Student: The target is a hydrolase glyoxylase from Bacillales: MLEQSLTIDLGNKLCVLEKINSTHTDDATIVYVPDEKVLFLGDCAYGTTTDSLFHYKQSLLEPMIKDIQKYDADHYLLGHESICDLPEMDLYWDELIAASKATTSVSLEEAMKCFEEQNSKEPNSNEQFFIKAFVNDRIIQSK
The starting design is an 82-residue minibinder: SRVYRVRVRIDREELRRMLEAGREAAFDRARRLAREILEDGLDDEEVYRELAESALVLVQLIRRARGDDEPEPFENPVRIEV

Predicted complex (target, then binder):
């Protein structure tokens, strides 16, 4: 794509809008307000549903996080939720990445075991949800 | 890069009404308008004005969330760089 972003100068504030390839949709847009150090993500960091299976597009996860993290932000606005601070956002990324790294096949049992071996703990409820979503992604891709 | 300039005026009552419509509405509008400019090549002053209005609303929602209560009317030239 030749053009990926635009910048709006309101005189005393800037807004940067950027298109990203996200785990929710392949044409998501984020909005960064540098003077406030806030990034609007909308739904881009969520999963999607294909063939009645909820999944995260595993191949897009780490590139998307890298694109988002290039912005110097300390607060994030996701979907309908309250403002997420940087530590909360980093925990969300860390749990997704750990779940993704544990999931290398369509076997939920193997992924759960791999997670435990890699992290020296059983996955918590969020991590279990993410692992299942990545297993579903591999099932979808295998078709 | 291309630069567009529009004049934006939003009075206090109109801004409050747009803020009451909420974060999701402003974000969806900004995203849709940005896509029309970036992907469809739309070169229309009204599209640029609406995008600038949506951006202003998003900025004001951040300020409100941080405890800055009073929306300020806006009347400035706005520059959009693509």
């Amino acid at each position: 794509m030749l053009e990926q972003s635009l910048t709006i100068d309101l005189g005393n504030k800037l807004c940067v809008l950027e298109k990203i390839n996200s785990t929710h949709t392949d044409d998501a847009t984020i909005v960064y307000v540098p003077d406030e150090k806030v990034l609007f993500l909308g739904d881009c960091a969520y999963g999607t549903t294909t063939d009645s299976l909820f999944h995260y597009k595993q191949s897009l996860l780490e590139p998307m996080i890298k694109d988002i993290q290039k912005y110097d932000a300390d607060h994030y606005l996701l979907g309908h939720e309250s403002i997420c601070d940087l530590p909360e956002m980093d925990l969300y990324w860390d749990e997704l990445i750990a779940a993704s790294k544990a999931t290398t096949s369509v076997s939920l049992e193997e992924a759960m075991k791999c997670f435990e071996e890699q992290n020296s703990k059983e996955p918590n409820s969020n991590e279990q949800f993410f692992i299942k979503a990545f297993v579903n992604d591999r099932i979808i891709q295998s078709k | 890069s291309r630069v567009y300039r529009v004049r934006v005026r939003i009075d206090r009552e109109e801004l409050r009404r747009m803020l009451e419509a909420g974060r999701e509405a402003a974000f969806d509008r900004a995203r849709r308008l940005a896509r029309e400019i970036l992907e469809d090549g739309l070169d229309d002053e009204e599209v640029y004005r609406e995008l600038a209005e949506s951006a202003l609303v998003l900025v004001q929602l951040i300020r409100r969330a941080r405890g800055d209560d009073e929306p300020e009317p806006f009347e400035n030239p706005v520059r959009i760089e693509v």
Where do they meet?

Tutor: Binder helices 2 and 3 lie across target strands bearing the hydrophobic L6, I8, L17, V31, V33 and F40, with salt bridges to target residues such as K19, D27 and E36. Binder strand 2 pairs with the backbone of target T7 and D9. All the structures and binding outcomes here are predicted, not measured.

Student: Binder V78, in strand 2, rests against target L10. If I introduce V78Y, does binding go down?

Tutor: Yes, predicted binding drops sharply. The tyrosine meets target G11 instead, and binder R79 loses its backbone hydrogen bond to target D9. The ring is probably too bulky to sit where valine does.

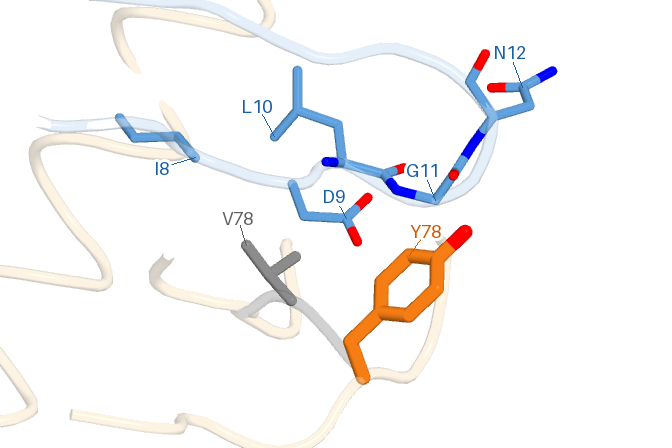
V78Y beside target I8, D9, L10, G11 and N12, with the old side chain gray, the new one orange and target residues blue. The close-ups each come from a single predicted structure, whose polar contacts are dashed; the discussion ignores those that don't recur across predictions.

Student: Binder E81 makes a backbone hydrogen bond with target T7. How would binding shift with E81R?

Tutor: It is predicted to strengthen, so E81R enters the working design. The backbone bond persists, and binder R23 gains contact with target H80. Removing a negative charge near target D9 may be what helps.

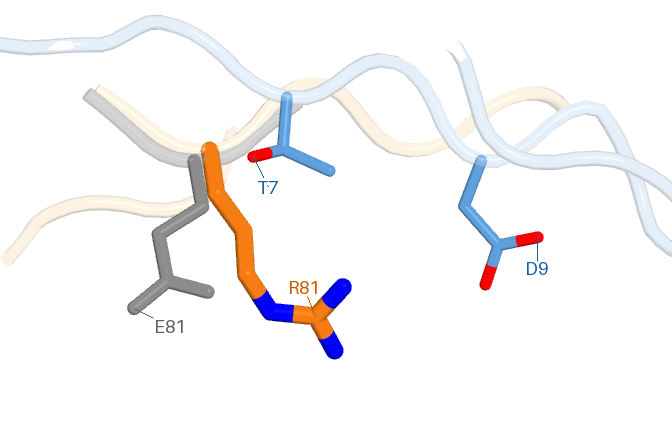
E81R with target T7 and D9.

Student: Binder L56, in helix 3, only grazes target L10. Say we engineer in L56R: gain, loss, or no real change?

Tutor: A predicted loss. Arginine also just brushes target L10, so the contacts explain little. A charge may be unwelcome beside that hydrophobic side chain.

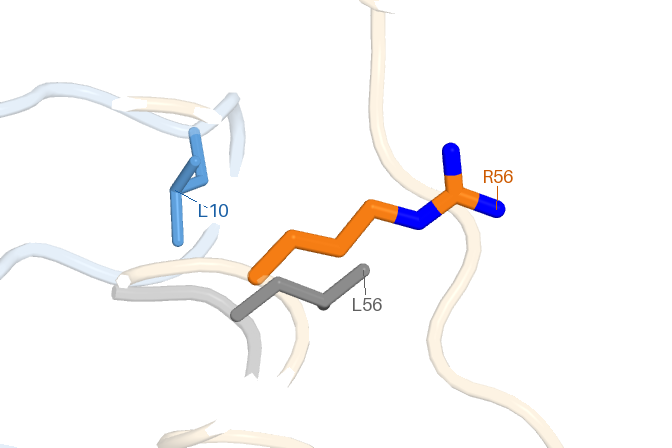
L56R with target L10.

Student: Back to binder V78 and its contact with target L10. Where does the V78T mutant stand relative to the working design?

Tutor: Far behind in predicted binding. Threonine keeps no stable hold on the target. It is nearly valine's shape but carries a hydroxyl, which suggests that this position needs nonpolar character as well as the proper size.

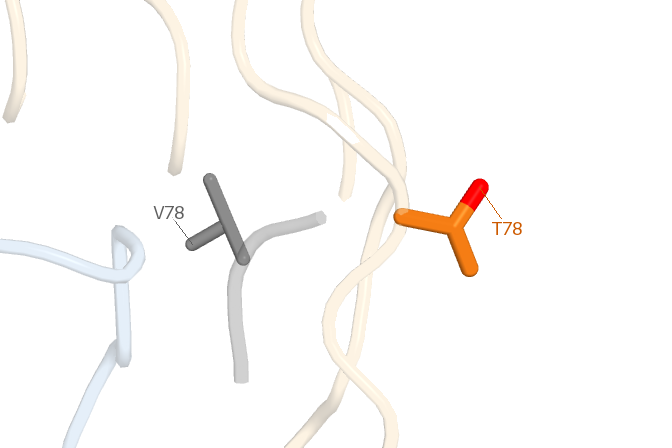
V78T, with the old binder laid onto the new pose.

Student: Binder F74 also leans on target L10, while R81 pairs with target T7. Is F74I together with R81E harmful or helpful?

Tutor: Very harmful, the predictions say. Isoleucine loses touch with target L10, though glutamate keeps the backbone bond. Lost packing and the restored negative charge may both contribute, but this mutant cannot separate them.

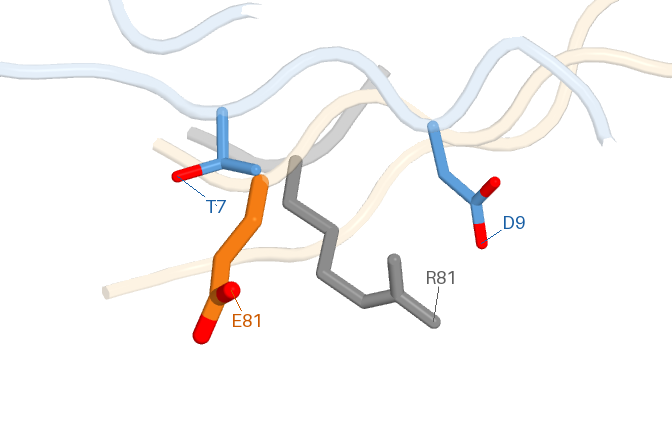
R81E with target T7 and D9.

Student: Binder L58 sits on target V31 and F40, and R81 bonds to target T7. Give a verdict on L58K with R81E: tighter, looser, or the same?

Tutor: Looser, as modelled. Both positions keep those contacts. Lysine's charge may suit the hydrophobic patch poorly, but undoing E81R could account for the loss by itself.

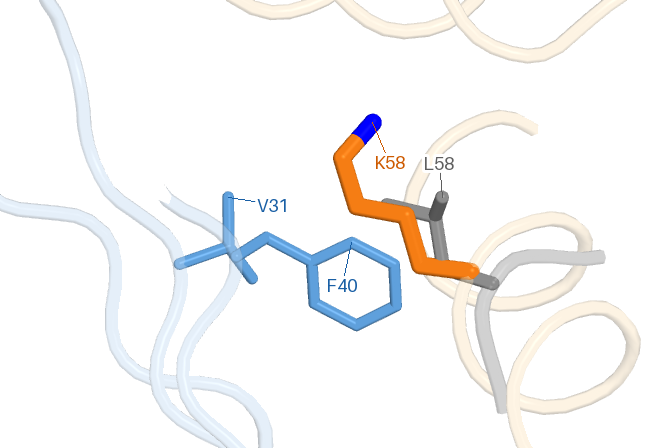
L58K with target V31 and F40.

Student: Binder F27, in helix 2, covers target I30, V31, F40, L41 and G42, while binder E70, in a loop, has no lasting contact. If I introduce F27H and E70N, does binding go down?

Tutor: No, predicted binding goes up, and both changes join the working design. Histidine still lies against target V31, F40 and L41 and adds a hydrogen bond to the backbone of target T29. Binder N70 stays clear of the target. A ring that both packs and hydrogen-bonds is a plausible explanation, though the credit belongs to the pair.

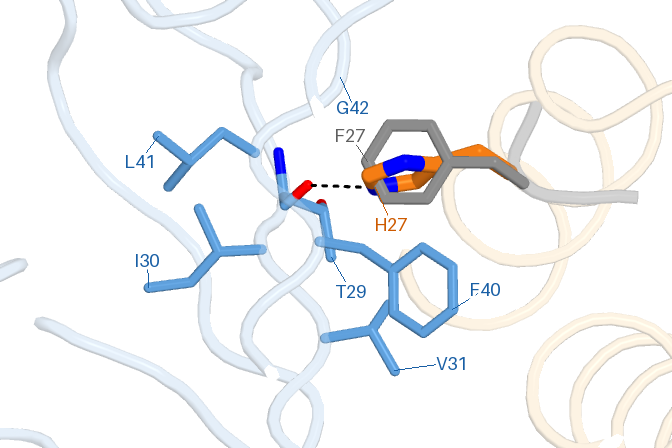
F27H with target T29, I30, V31, F40, L41 and G42.

Student: Binder R79 holds target D9 through packing, a backbone hydrogen bond and a salt bridge. How would binding shift with R79K?

Tutor: It is not expected to shift much. Lysine reproduces these interactions, so either positive side chain seems to serve. The working design keeps arginine.

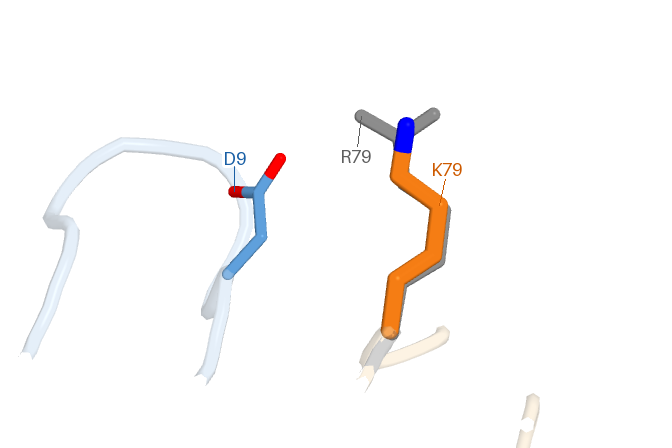
R79K with target D9.

Student: Binder L58 contacts target V31 and F40, and binder V78 contacts target L10. Say we combine L58V and V78K: gain, loss, or no real change?

Tutor: A large predicted loss. The binder has no reliable placement on the target, so there are no new contacts to read. Shortening one hydrophobic side chain and replacing another with a charge may weaken both patches at once.

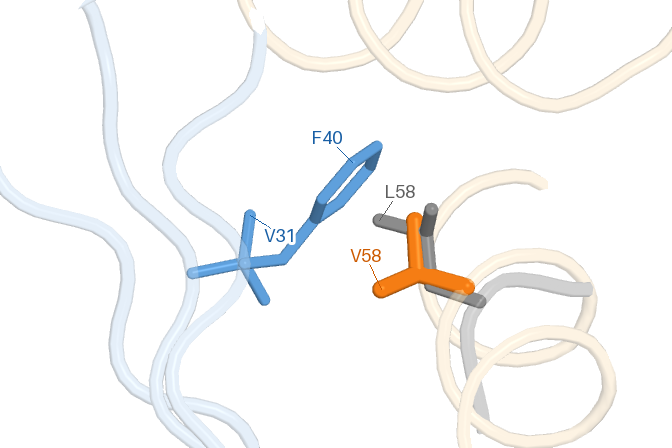
L58V with target V31 and F40.

Student: Binder R23 lies along target F40 and L77 and hydrogen-bonds to the backbone of target L78, G79 and E81. Binder H27 has its packing and its bond to target T29. Where does a mutant with R23V and H27F stand?

Tutor: About level in the predictions, so the working design stays. Valine touches only target F40, while phenylalanine regains its broader footprint and binder R31 gains a salt bridge to target D43. These gains may offset the lost hydrogen bonds, which apparently are not indispensable.

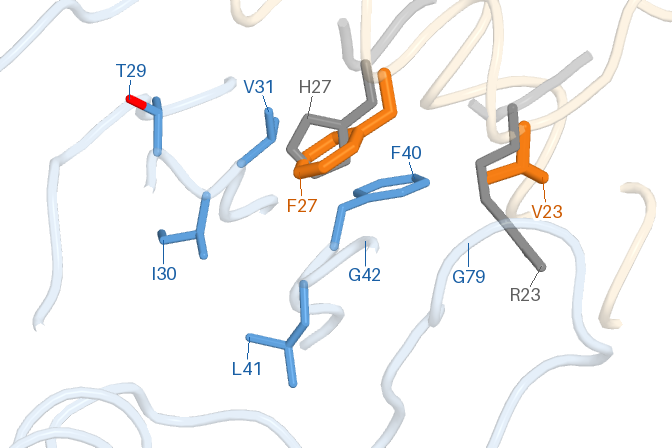
H27F and R23V with target T29, I30, V31, F40, L41, G42 and G79.

Student: Binder A34, in helix 2, scarcely reaches target L6 and L17. Is A34L harmful or helpful?

Tutor: Harmful to predicted binding. Leucine does pack against target L6, L17 and T29, but binder H27, L38 and I62 lose contact with target L41, L6 and F40, respectively. The extra bulk probably props the helices away from the surface.

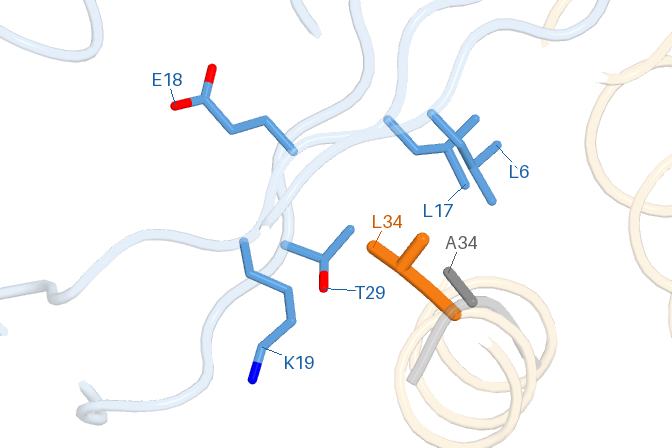
A34L with target L6, L17, E18, K19 and T29.

Student: Binder R81 meets target T7 through its backbone. Your verdict on R81F: tighter, looser, or the same?

Tutor: About the same, as computed, and arginine stays. Phenylalanine keeps the bond and also rests on target T7. Since an uncharged ring does as well, the benefit of E81R likely comes from removing glutamate.

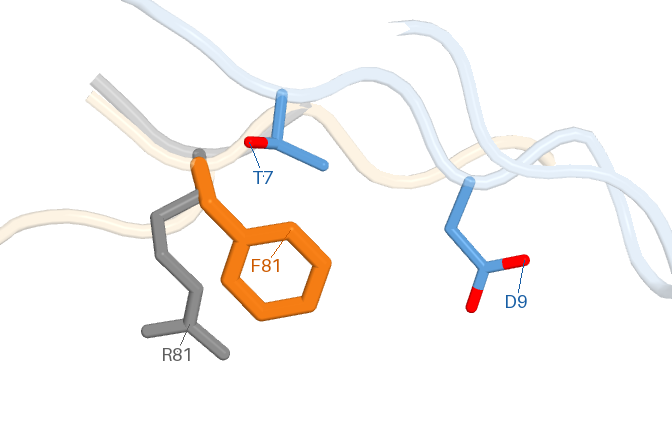
R81F with target T7 and D9.

Student: Binder L38 lies against target Q4, S5 and L6. If I introduce L38A, does binding go down?

Tutor: No, predicted binding holds steady, and the change is not kept. Alanine gives up those contacts, but binder I80 and V82 now reach target L6, which may compensate.

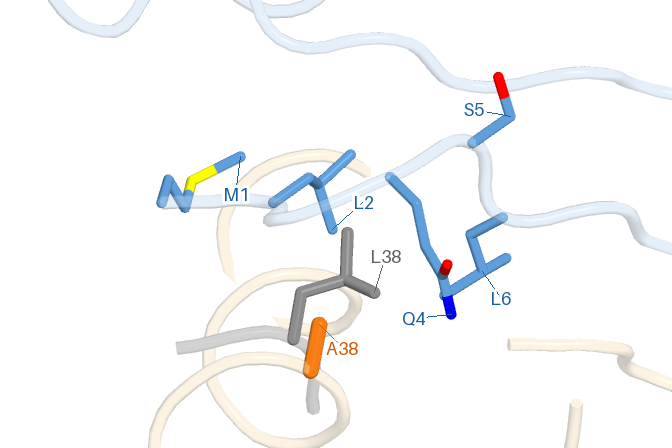
L38A with target M1, L2, Q4, S5 and L6.

Student: With binder F74 resting on target L10, how would binding shift with F74I alone?

Tutor: It is predicted to weaken. Isoleucine again has no stable contact, and binder A55 and L56 meeting target L10 does not make up for it. The ring's longer reach seems to matter even with R81 in place.

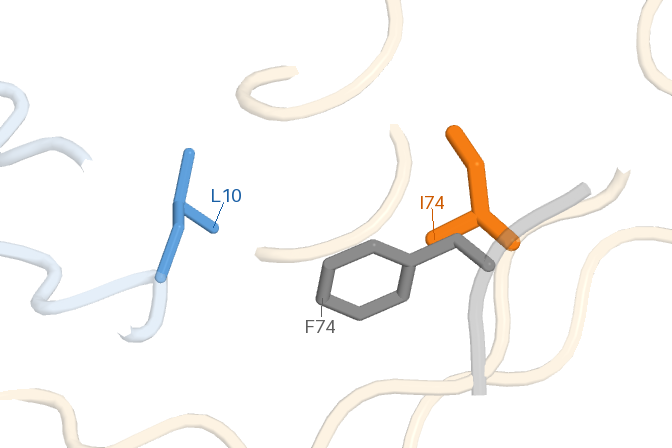
F74I with target L10.

Student: Binder R79 pairs with target D9, and binder I80 sits on target I8. Say we engineer in R79K and I80T: gain, loss, or no real change?

Tutor: A large computed loss. The binder shifts on the target, neither new residue holds a contact, and binder V78 leaves target L10. Since R79K alone is neutral, I80T is the likely cause, perhaps because a polar group beside target I8 unsettles the strand pairing.

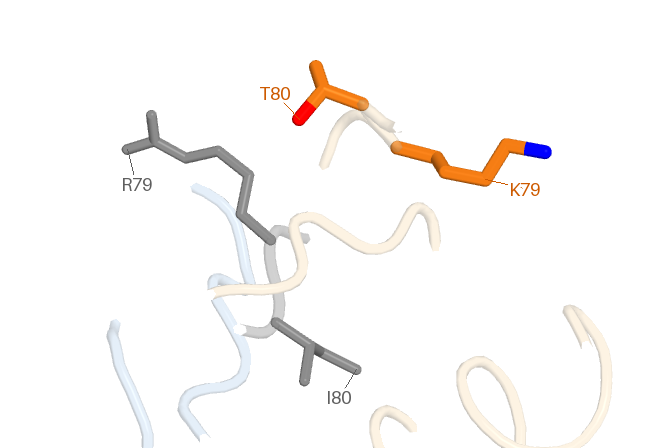
R79K and I80T, with the old binder laid onto the new pose.

Student: Binder L61, in helix 3, makes no consistent contact with the target. Where does L61F stand relative to the working design?

Tutor: Ahead in predicted binding, so it is carried forward. Phenylalanine makes no consistent contact either, and although binder R35 now touches target K19, the contacts do not explain the gain. The ring might improve the binder's own packing.

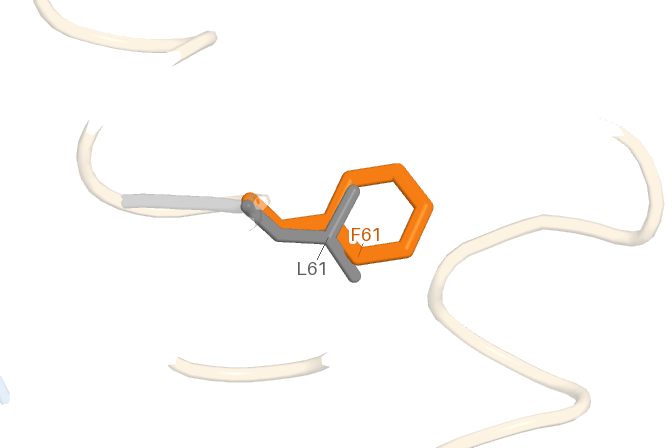
L61F on the binder.

Student: Which design comes out best overall?

Tutor: The one carrying F27H, L61F, E70N and E81R, predicted to bind far better than the start and with a confidently modelled interface: SRVYRVRVRIDREELRRMLEAGREAAHDRARRLAREILEDGLDDEEVYRELAESALVLVQFIRRARGDDNPEPFENPVRIRV

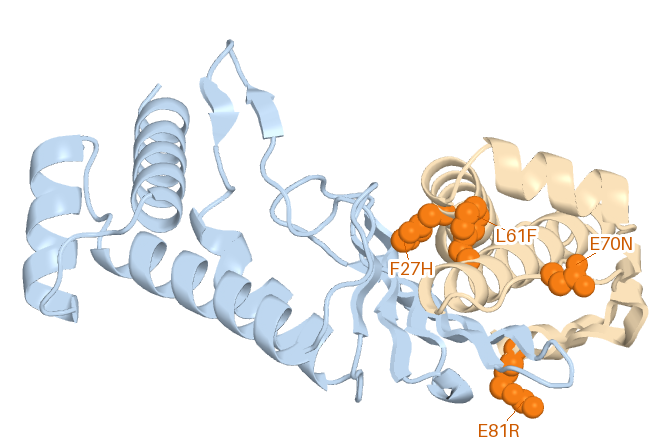
The final complex, with the target pale blue, the binder pale orange and the side chains that differ from the start as orange spheres.

Student: So what does this target want from a binder?

Tutor: The predictions favor a strand paired with target T7 and D9, supported by hydrophobic side chains over target I8 and L10. On the binder, that means an aromatic ring at 74, a compact nonpolar valine at 78 and, apparently, isoleucine at 80. Arginine or lysine serves at 79, and arginine or phenylalanine at 81.

On the binder's helices, they favor a small residue at 34, leucine over arginine at 56, and phenylalanine at 61. Target V31 and F40 are covered by binder L58, I62 and a ring at 27, where histidine is favored in combination with N70, though no mutant isolates these positions. Binder L38 can be trimmed, and R23V is tolerated alongside H27F.

The things to avoid on the binder are glutamate at 81, polar or charged side chains facing target I8 and L10, and added bulk at 34 or 78, where a new contact can come at the cost of others.